# Side-chain changes in a helical minibinder against Cas2

The target is the bacterial CRISPR-associated endoribonuclease Cas2. Its site combines a largely hydrophobic set of strands with neighbouring helical and loop residues, and the binder is an 80-residue protein of three helices.

Target sequence: MSYKIMRVAVFFDLPTNTRAERRAATQFRKFLLDDGFDMLQYSVYTRLCPNRDVAEKHMMRVQRNAPDSGSVRLLYLTEHQFANMYVIAGEKTIQERSIPTTQLAFF

Starting binder: SDDDDEEEEEEAKRVGKKFKRLMTKTAKDLAKESQKFAELFAEFMLTIVTGQAKNQPNKKIAKALKNAAKEVLKEVRAAQ

All structures and outcomes here are computational predictions rather than measurements. Each design makes three changes to the template, the best binder so far, and these are carried forward only if the prediction improves.

## 1. V15R, D29E and G51Q

Binder Val15 grazes target Ile88 and Glu91, while Asp29 and Gly51 brush target Gln81 and Gln41, respectively. Compared with the template, the changes produce looser predicted binding. Arg15 gains a hydrogen bond to the Ile88 backbone and Gln51 rests against Gln41, so the contacts do not explain the loss.

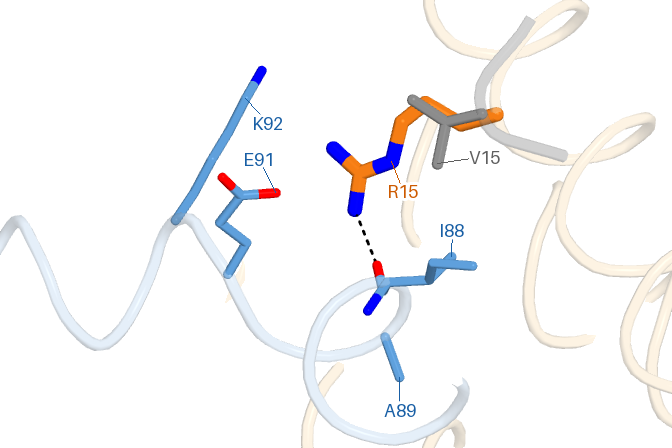
V15R near target Ile88 and Glu91, with the old side chain gray, the new one orange and target residues blue. Each close-up shows one of several predicted models, with close polar atoms joined by dashes; the text goes by what most predictions agree on, which may be fewer bonds.

## 2. F44W, I48M and I61N

Binder Phe44 sits among target Ala9, Phe11, Leu75 and Phe82; Ile48 meets target Leu40 and Tyr86, and Ile61 skims Glu91. The changes give a severely compromised predicted affinity. The pose shifts: Trp44 trades Phe11 for Leu77, Met48 keeps only Tyr86, Asn61 disengages, and binder Glu43 also loses Phe11. The larger indole may not fit the phenyl ring's pocket.

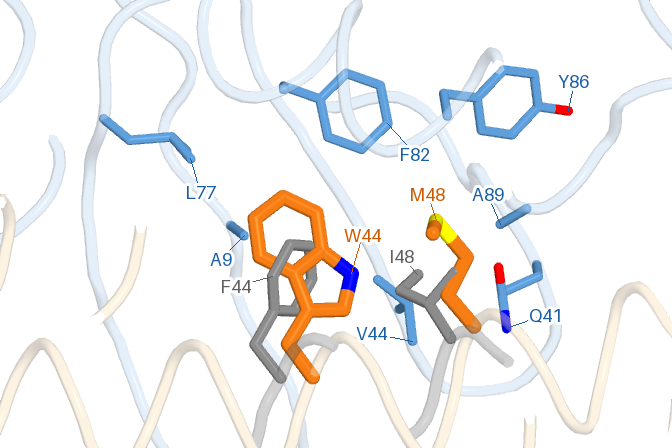
F44W and I48M with target Ala9, Leu77, Phe82 and Tyr86.

## 3. L22K, F41M and Q56H

Binder Leu22 covers target Asn84 and Met85, Phe41 spans Leu77 and Met85, and loop residue Gln56 grazes Glu91. Following the changes, modelled binding is greatly reduced. Lys22 moves to Ile88, Met41 loses Leu77, and His56 brushes Thr93. Thinner hydrophobic cover over Met85 and Leu77 is a plausible cause.

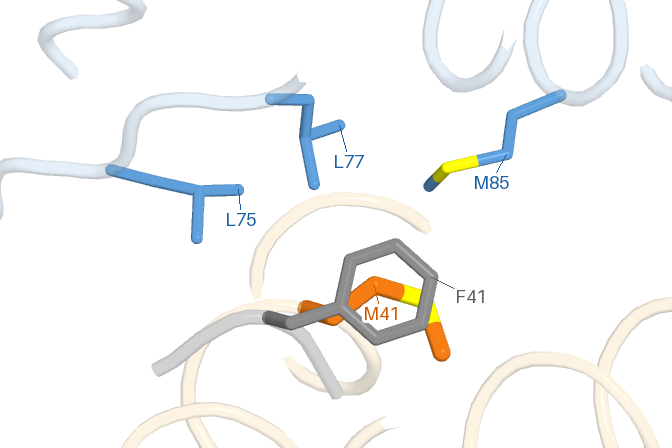
F41M with target Leu75, Leu77 and Met85.

## 4. L22R, E43D and I48M

Binder Glu43 touches target Phe11 and forms a salt bridge with Arg73; Leu22 meets Asn84 and Met85, and Ile48 meets target Leu40 and Tyr86. In predicted binding, the variant is strongly impaired. Asp43 and Met48 keep those partners, but Arg22 only skims Asn84, Met85 and Val87, suggesting that a charged side chain replaces leucine poorly here.

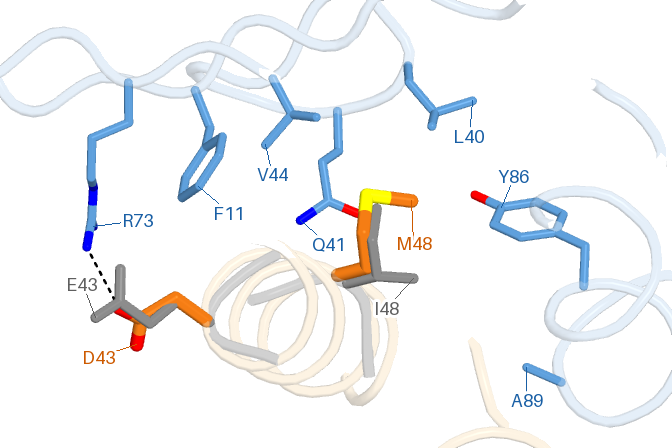
I48M and E43D with target Phe11, Leu40, Arg73 and Tyr86.

## 5. F19L, G51P and L65F

Binder Phe19 lies against target Met85 and Ile88, Gly51 grazes Gln41, and Leu65 reaches Ala89 from helix 3. With these changes, the computed interaction is badly undermined. Leu19 loses Met85, Pro51 and Phe65 make only marginal contact, and binder Leu22, Met23 and Ile48 each lose a partner. Proline may distort helix 2, compounding the altered packing.

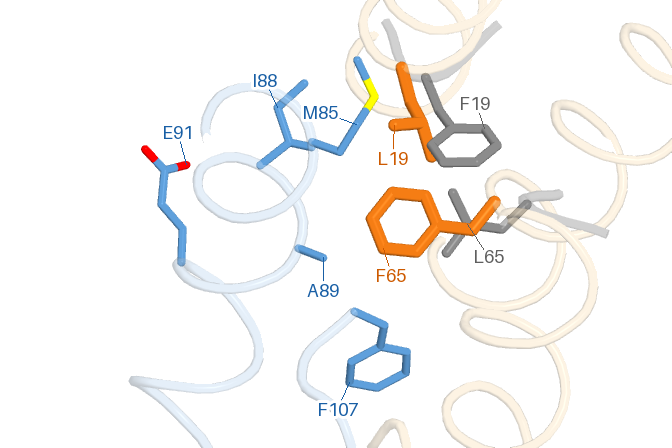
F19L and L65F with target Met85, Ile88 and Ala89.

## 6. V15R, Q35L and I61V

Binder Val15 lightly touches target Ile88 and Glu91, Ile61 skims Glu91, and Gln35 has no lasting contact. Predicted affinity improves, and this design becomes the template. Arg15 hydrogen-bonds to the Ile88 backbone, while Leu35 and Val61 have no stable target partner. The bond may help, but design 1 also has it, so the accompanying changes evidently matter.

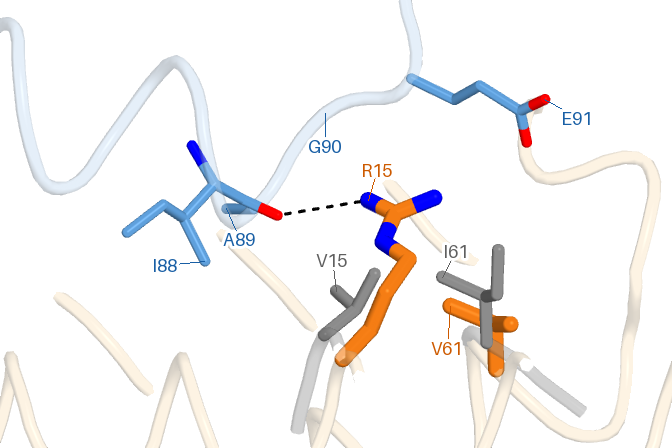
V15R and I61V with target Ile88, Ala89 and Glu91.

## 7. D29E, G51Q and P57K

Binder Asp29 has no steady partner, Gly51 brushes target Gln41, and loop residue Pro57 grazes Glu91. Against the new template, the changes produce much looser predicted binding. Glu29 hydrogen-bonds to Gln81 and Gln51 to Gln41, but Lys57 disengages and binder Thr47 loses its backbone hydrogen bond with Gln41. The new bonds may not repay that loss or a more flexible loop.

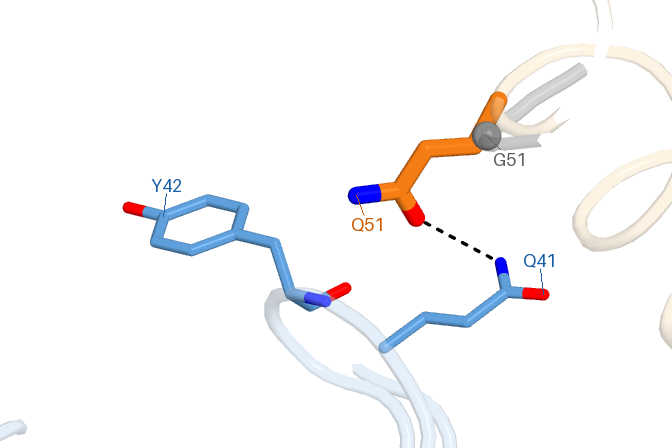
G51Q with target Gln41 and Tyr42.

## 8. L22N, V49T and Q52N

In this template, binder Leu22 contacts target Asn84, Met85 and Ile88, Val49 skims Ala89, and Gln52 hydrogen-bonds to Gln41 and Tyr86. The changes leave computed affinity heavily compromised. Asn22 and Thr49 disengage, Asn52 merely brushes Gln41, and binder Lys18 and Ile48 lose Ile88 and Tyr86, respectively. Asparagine is probably too polar at 22 and too short at 52.

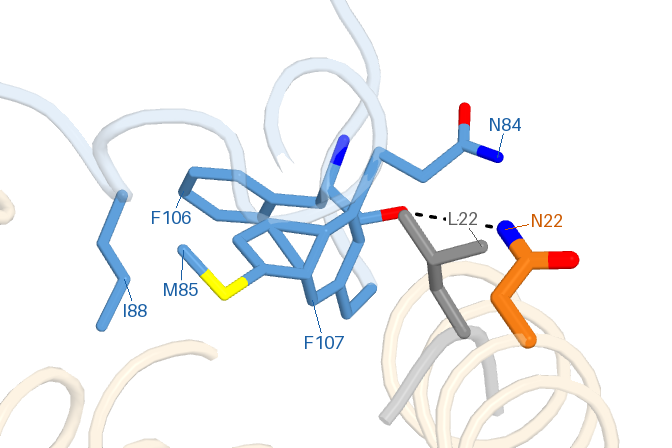
L22N with target Asn84, Met85 and Ile88.

## 9. L22V, M23L and Q56A

Binder Leu22 touches target Asn84, Met85 and Ile88, Met23 shares Met85, and Gln56 grazes Glu91. After the changes, predicted binding is sharply reduced. Val22 keeps Met85 and Ile88, Leu23 keeps Met85, and Ala56 skims Phe107. Binder Thr26 loses Gln81, although Ile48 gains target Leu40. Helix 1 may sit differently, but the contacts single out no change.

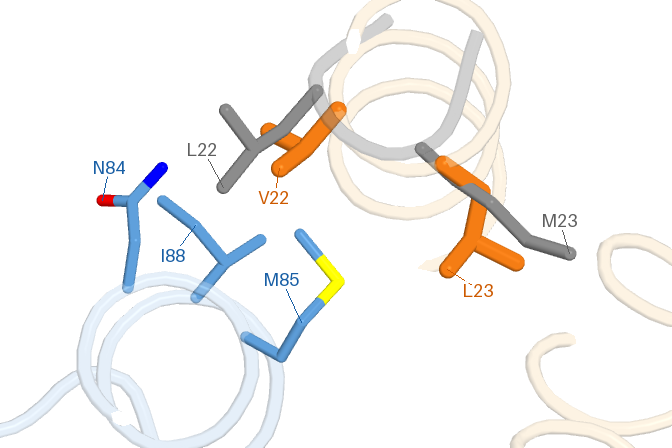
L22V and M23L with target Asn84, Met85 and Ile88.

## 10. L30R, T47H and V49D

Binder Leu30 rests on target Leu77, Thr47 makes the backbone hydrogen bond with Gln41, and Val49 grazes Ala89. In modelled binding, the variant is severely impaired. It cannot be placed reliably, so its contacts are unknown. Charges at two hydrophobic positions could disturb either the interface or the binder's fold.

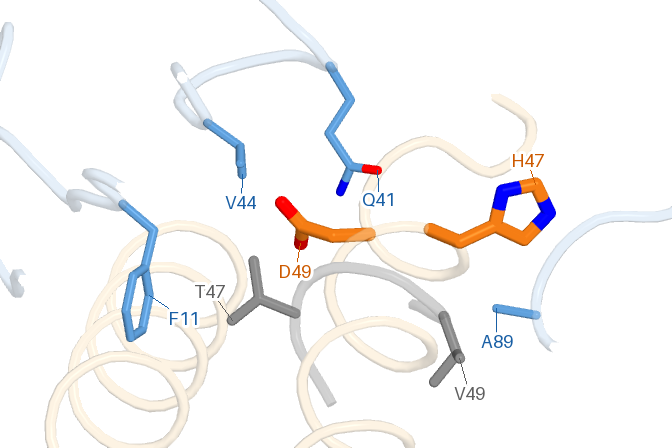
T47H and V49D laid onto the template's pose, near target Phe11, Gln41 and Ala89.

## 11. L22M, T26N and E43Q

Binder Leu22 contacts target Asn84, Met85 and Ile88, Thr26 meets Gln81, and Glu43 lies against Phe11 while pairing with Arg73. The changes undermine the predicted interaction. Met22 retains only Ile88, Asn26 keeps Gln81, and Gln43 keeps Phe11 but exchanges the salt bridge for a hydrogen bond. Binder Leu30 also loses Leu77. These losses apparently outweigh gains that include a salt bridge between binder Arg14 and target Glu91.

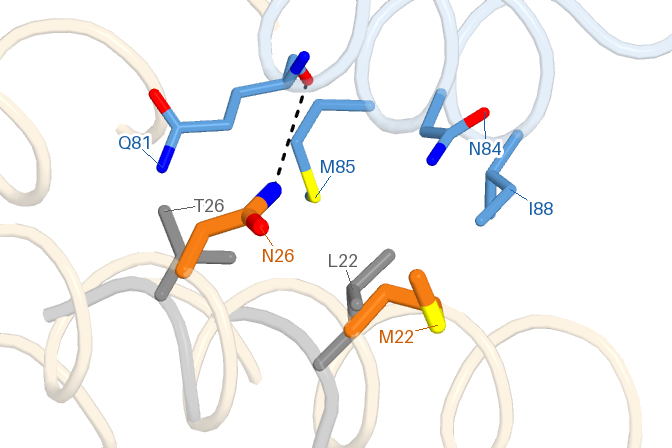
L22M and T26N with target Gln81, Met85 and Ile88.

## 12. R15Q, T26D and G51Q

Binder Arg15 bonds to the target's Ile88 backbone, Thr26 meets Gln81, and Gly51 skims Gln41. Computed affinity declines steeply relative to the template, and no dependable pose emerges. Glutamine may lack arginine's reach, and aspartate tends to destabilize helices. All three designs containing G51Q so far fare worse, though none isolates it.

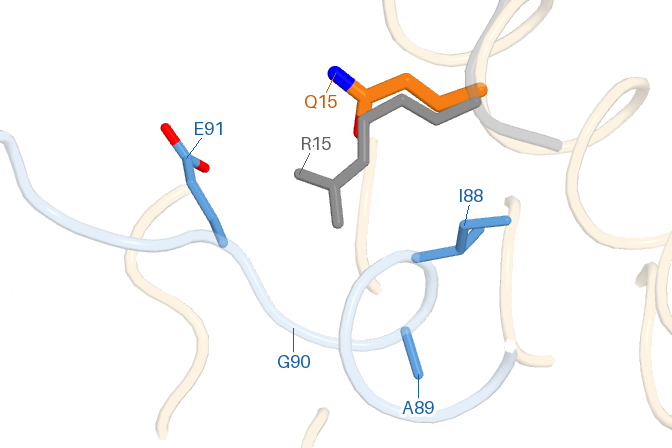
R15Q laid onto the template's pose, near target Ile88 and Ala89.

## 13. F19I, L30E and T47L

Binder Phe19 covers target Met85, Ile88 and Ala89, Leu30 meets Leu77, and Thr47 bonds with Gln41. The changes produce far looser predicted binding than the template's. The binder's placement is uncertain, but removing a broad ring and putting a carboxylate beside Leu77 could both weaken hydrophobic packing.

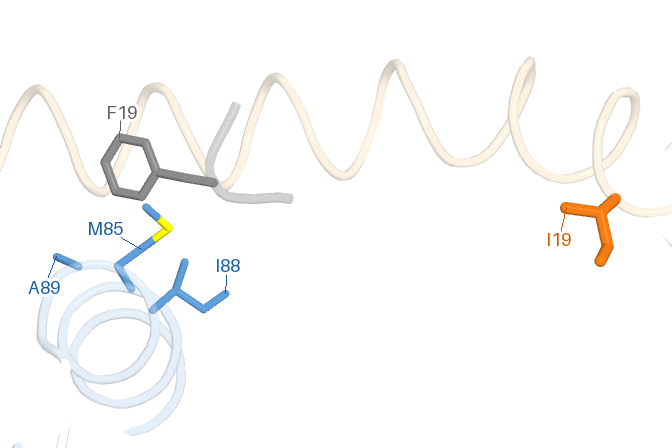
F19I laid onto the template's pose, near target Met85, Ile88 and Ala89.

## 14. E11L, L22V and F37Q

Binder Glu11 and Phe37 lack steady target contacts, whereas Leu22 touches target Asn84, Met85 and Ile88. The changes give an improved predicted affinity, and this design becomes the template. Val22 keeps Met85 and Ile88, Gln37 brushes Leu75 and Tyr76, and Leu11 remains unengaged. These contacts do not readily explain the gain. Valine is tolerated here, which suggests that design 9 suffers from M23L, Q56A or its particular combination.

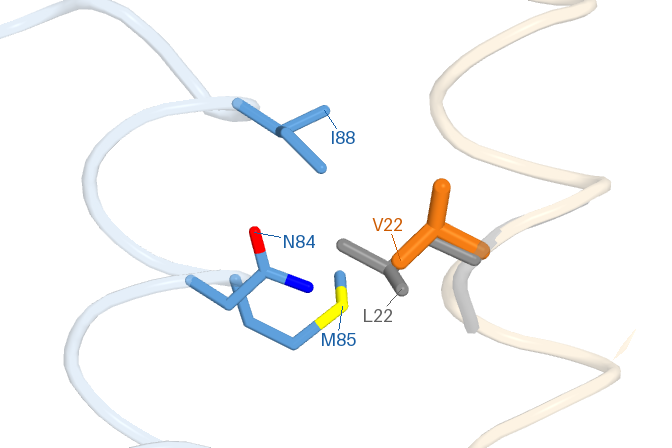
L22V with target Asn84, Met85 and Ile88.

## 15. F41I, E43P and T47N

On binder helix 2, Phe41 spans target Leu77 and Met85, Glu43 engages Phe11 and Arg73, and Thr47 bonds with Gln41. Following the changes, expected binding is greatly reduced, with no trustworthy pose. Proline cannot form the salt bridge and probably disrupts this central helix.

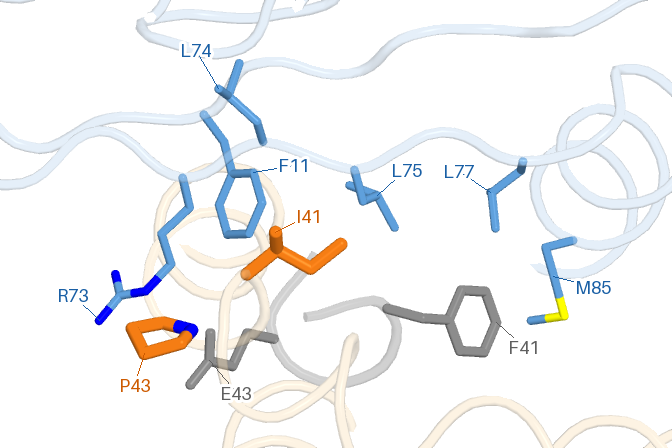
F41I and E43P laid onto the template's pose, near target Phe11, Arg73, Leu77 and Met85.

## 16. M23A, F44M and L65M

Binder Met23 touches target Met85, Phe44 nestles among Ala9, Phe11, Leu75 and Phe82, and Leu65 meets Ala89. Predicted binding is severely impaired, and the variant's position is unresolved. Alanine probably falls short of Met85, while flexible methionine may fill the pocket less well than a flat ring.

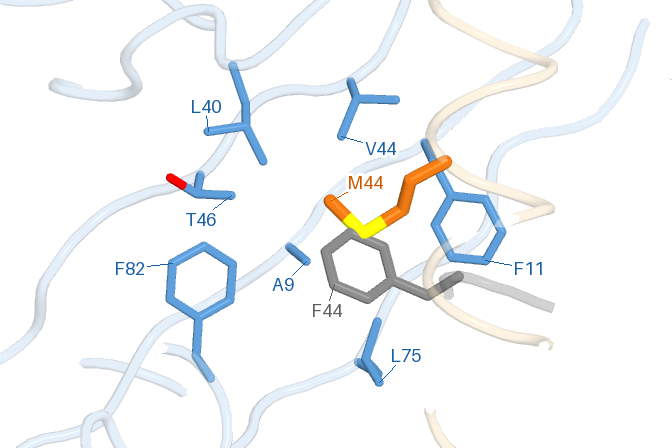
F44M laid onto the template's pose, near target Ala9, Phe11, Leu75 and Phe82.

## 17. L40V, I48T and L65I

Binder Leu40, Ile48 and Leu65 rest against target Arg73, Tyr86 and Ala89, respectively. With these changes, the modelled interaction is strongly undermined. Val40 adds Phe11 and Leu75, and Ile65 keeps Ala89, but Thr48 loses Tyr86 and only grazes target Leu40, Gln41 and Val44. The smaller, polar residue at 48 seems the likeliest cause.

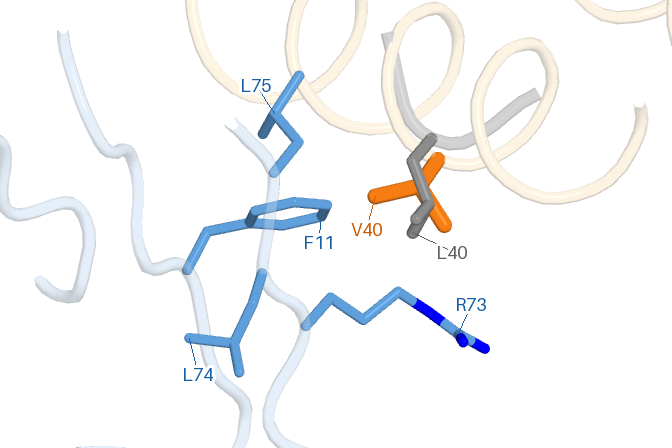
L40V with target Phe11, Arg73 and Leu75.

## 18. R15Y, K18I and L40M

Binder Arg15 hydrogen-bonds to the backbone of target Ile88 and Ala89, Lys18 skims Ile88, and Leu40 meets Arg73. Predicted affinity declines relative to the template. Tyr15 rests on Thr93, Ile18 still skims Ile88, and Met40 adds Phe11 and Leu75. Binder Thr47 and Gln52 gain contacts, while Glu43 stops packing against Arg73. Losing arginine's backbone bonds may outweigh the additions.

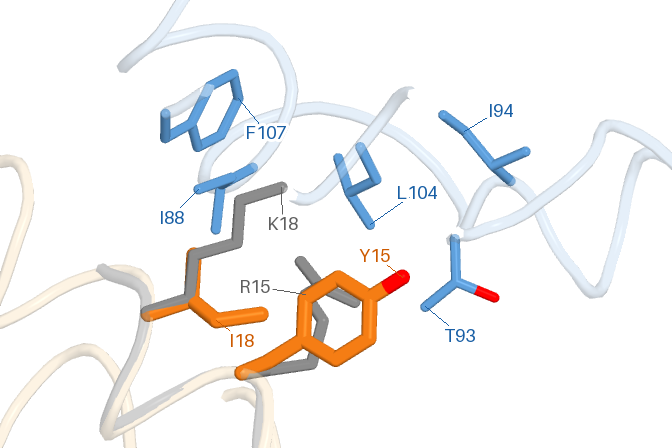
R15Y and K18I near target Ile88 and Thr93, with the old binder laid onto the new pose.

## 19. M23I, L40P and N55Q

Binder Met23 contacts target Met85, Leu40 meets Arg73, and Asn55 grazes Glu91. Compared with the template, the changes produce much looser computed binding, without a reliable pose. Proline within helix 2 is again a likely liability, although branching at 23 may contribute.

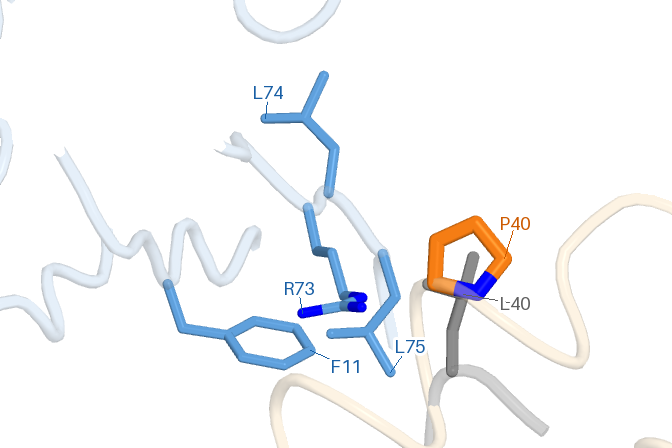
L40P laid onto the template's pose, near target Phe11, Arg73 and Leu75.

## What the target asks of a binder

The best binder is design 14, which carries E11L, V15R, L22V, Q35L, F37Q and I61V and is predicted to bind far better than the starting design.

Final binder: SDDDDEEEEELAKRRGKKFKRVMTKTAKDLAKESLKQAELFAEFMLTIVTGQAKNQPNKKVAKALKNAAKEVLKEVRAAQ

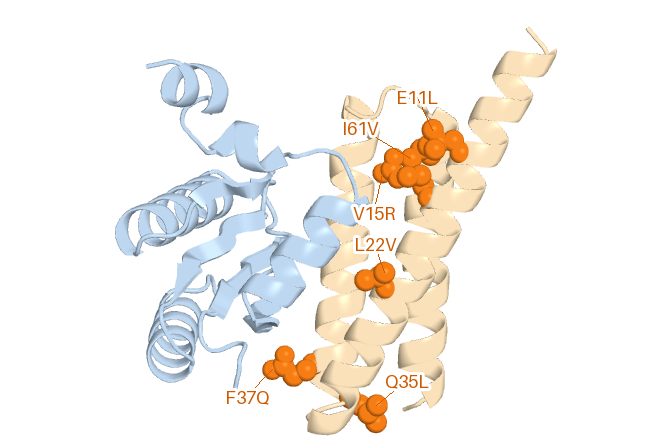
The final complex, with the target pale blue, the binder pale orange and side chains that differ from the start as orange spheres.

Because changes always come together, preferences at single positions remain inferences. On binder helix 2, the predictions favor Phe44 in the pocket formed by target Ala9, Phe11, Leu75 and Phe82, Phe41 across Leu77 and Met85, and hydrophobic Ile48 against Tyr86. Beside these, they favor binder Leu40 and acidic Glu43 at target Arg73, and Thr47 at Gln41.

Around target Met85, Ile88 and Ala89, they favor hydrophobic cover from binder Phe19, valine or leucine at 22, Met23, Met45 and Leu65, with Arg15 donating hydrogen bonds to the target backbone. Binder Thr26 and Leu30 extend the interface to Gln81 and Leu77, and Glu33, never varied, forms a salt bridge with target Arg52.

The predictions disfavor proline in helix 2, replacement of the interface phenylalanines, and polar or charged residues at binder positions 22, 30, 48 and 49. Added hydrogen bonds at the rim are not expected to compensate for disturbing the central contacts.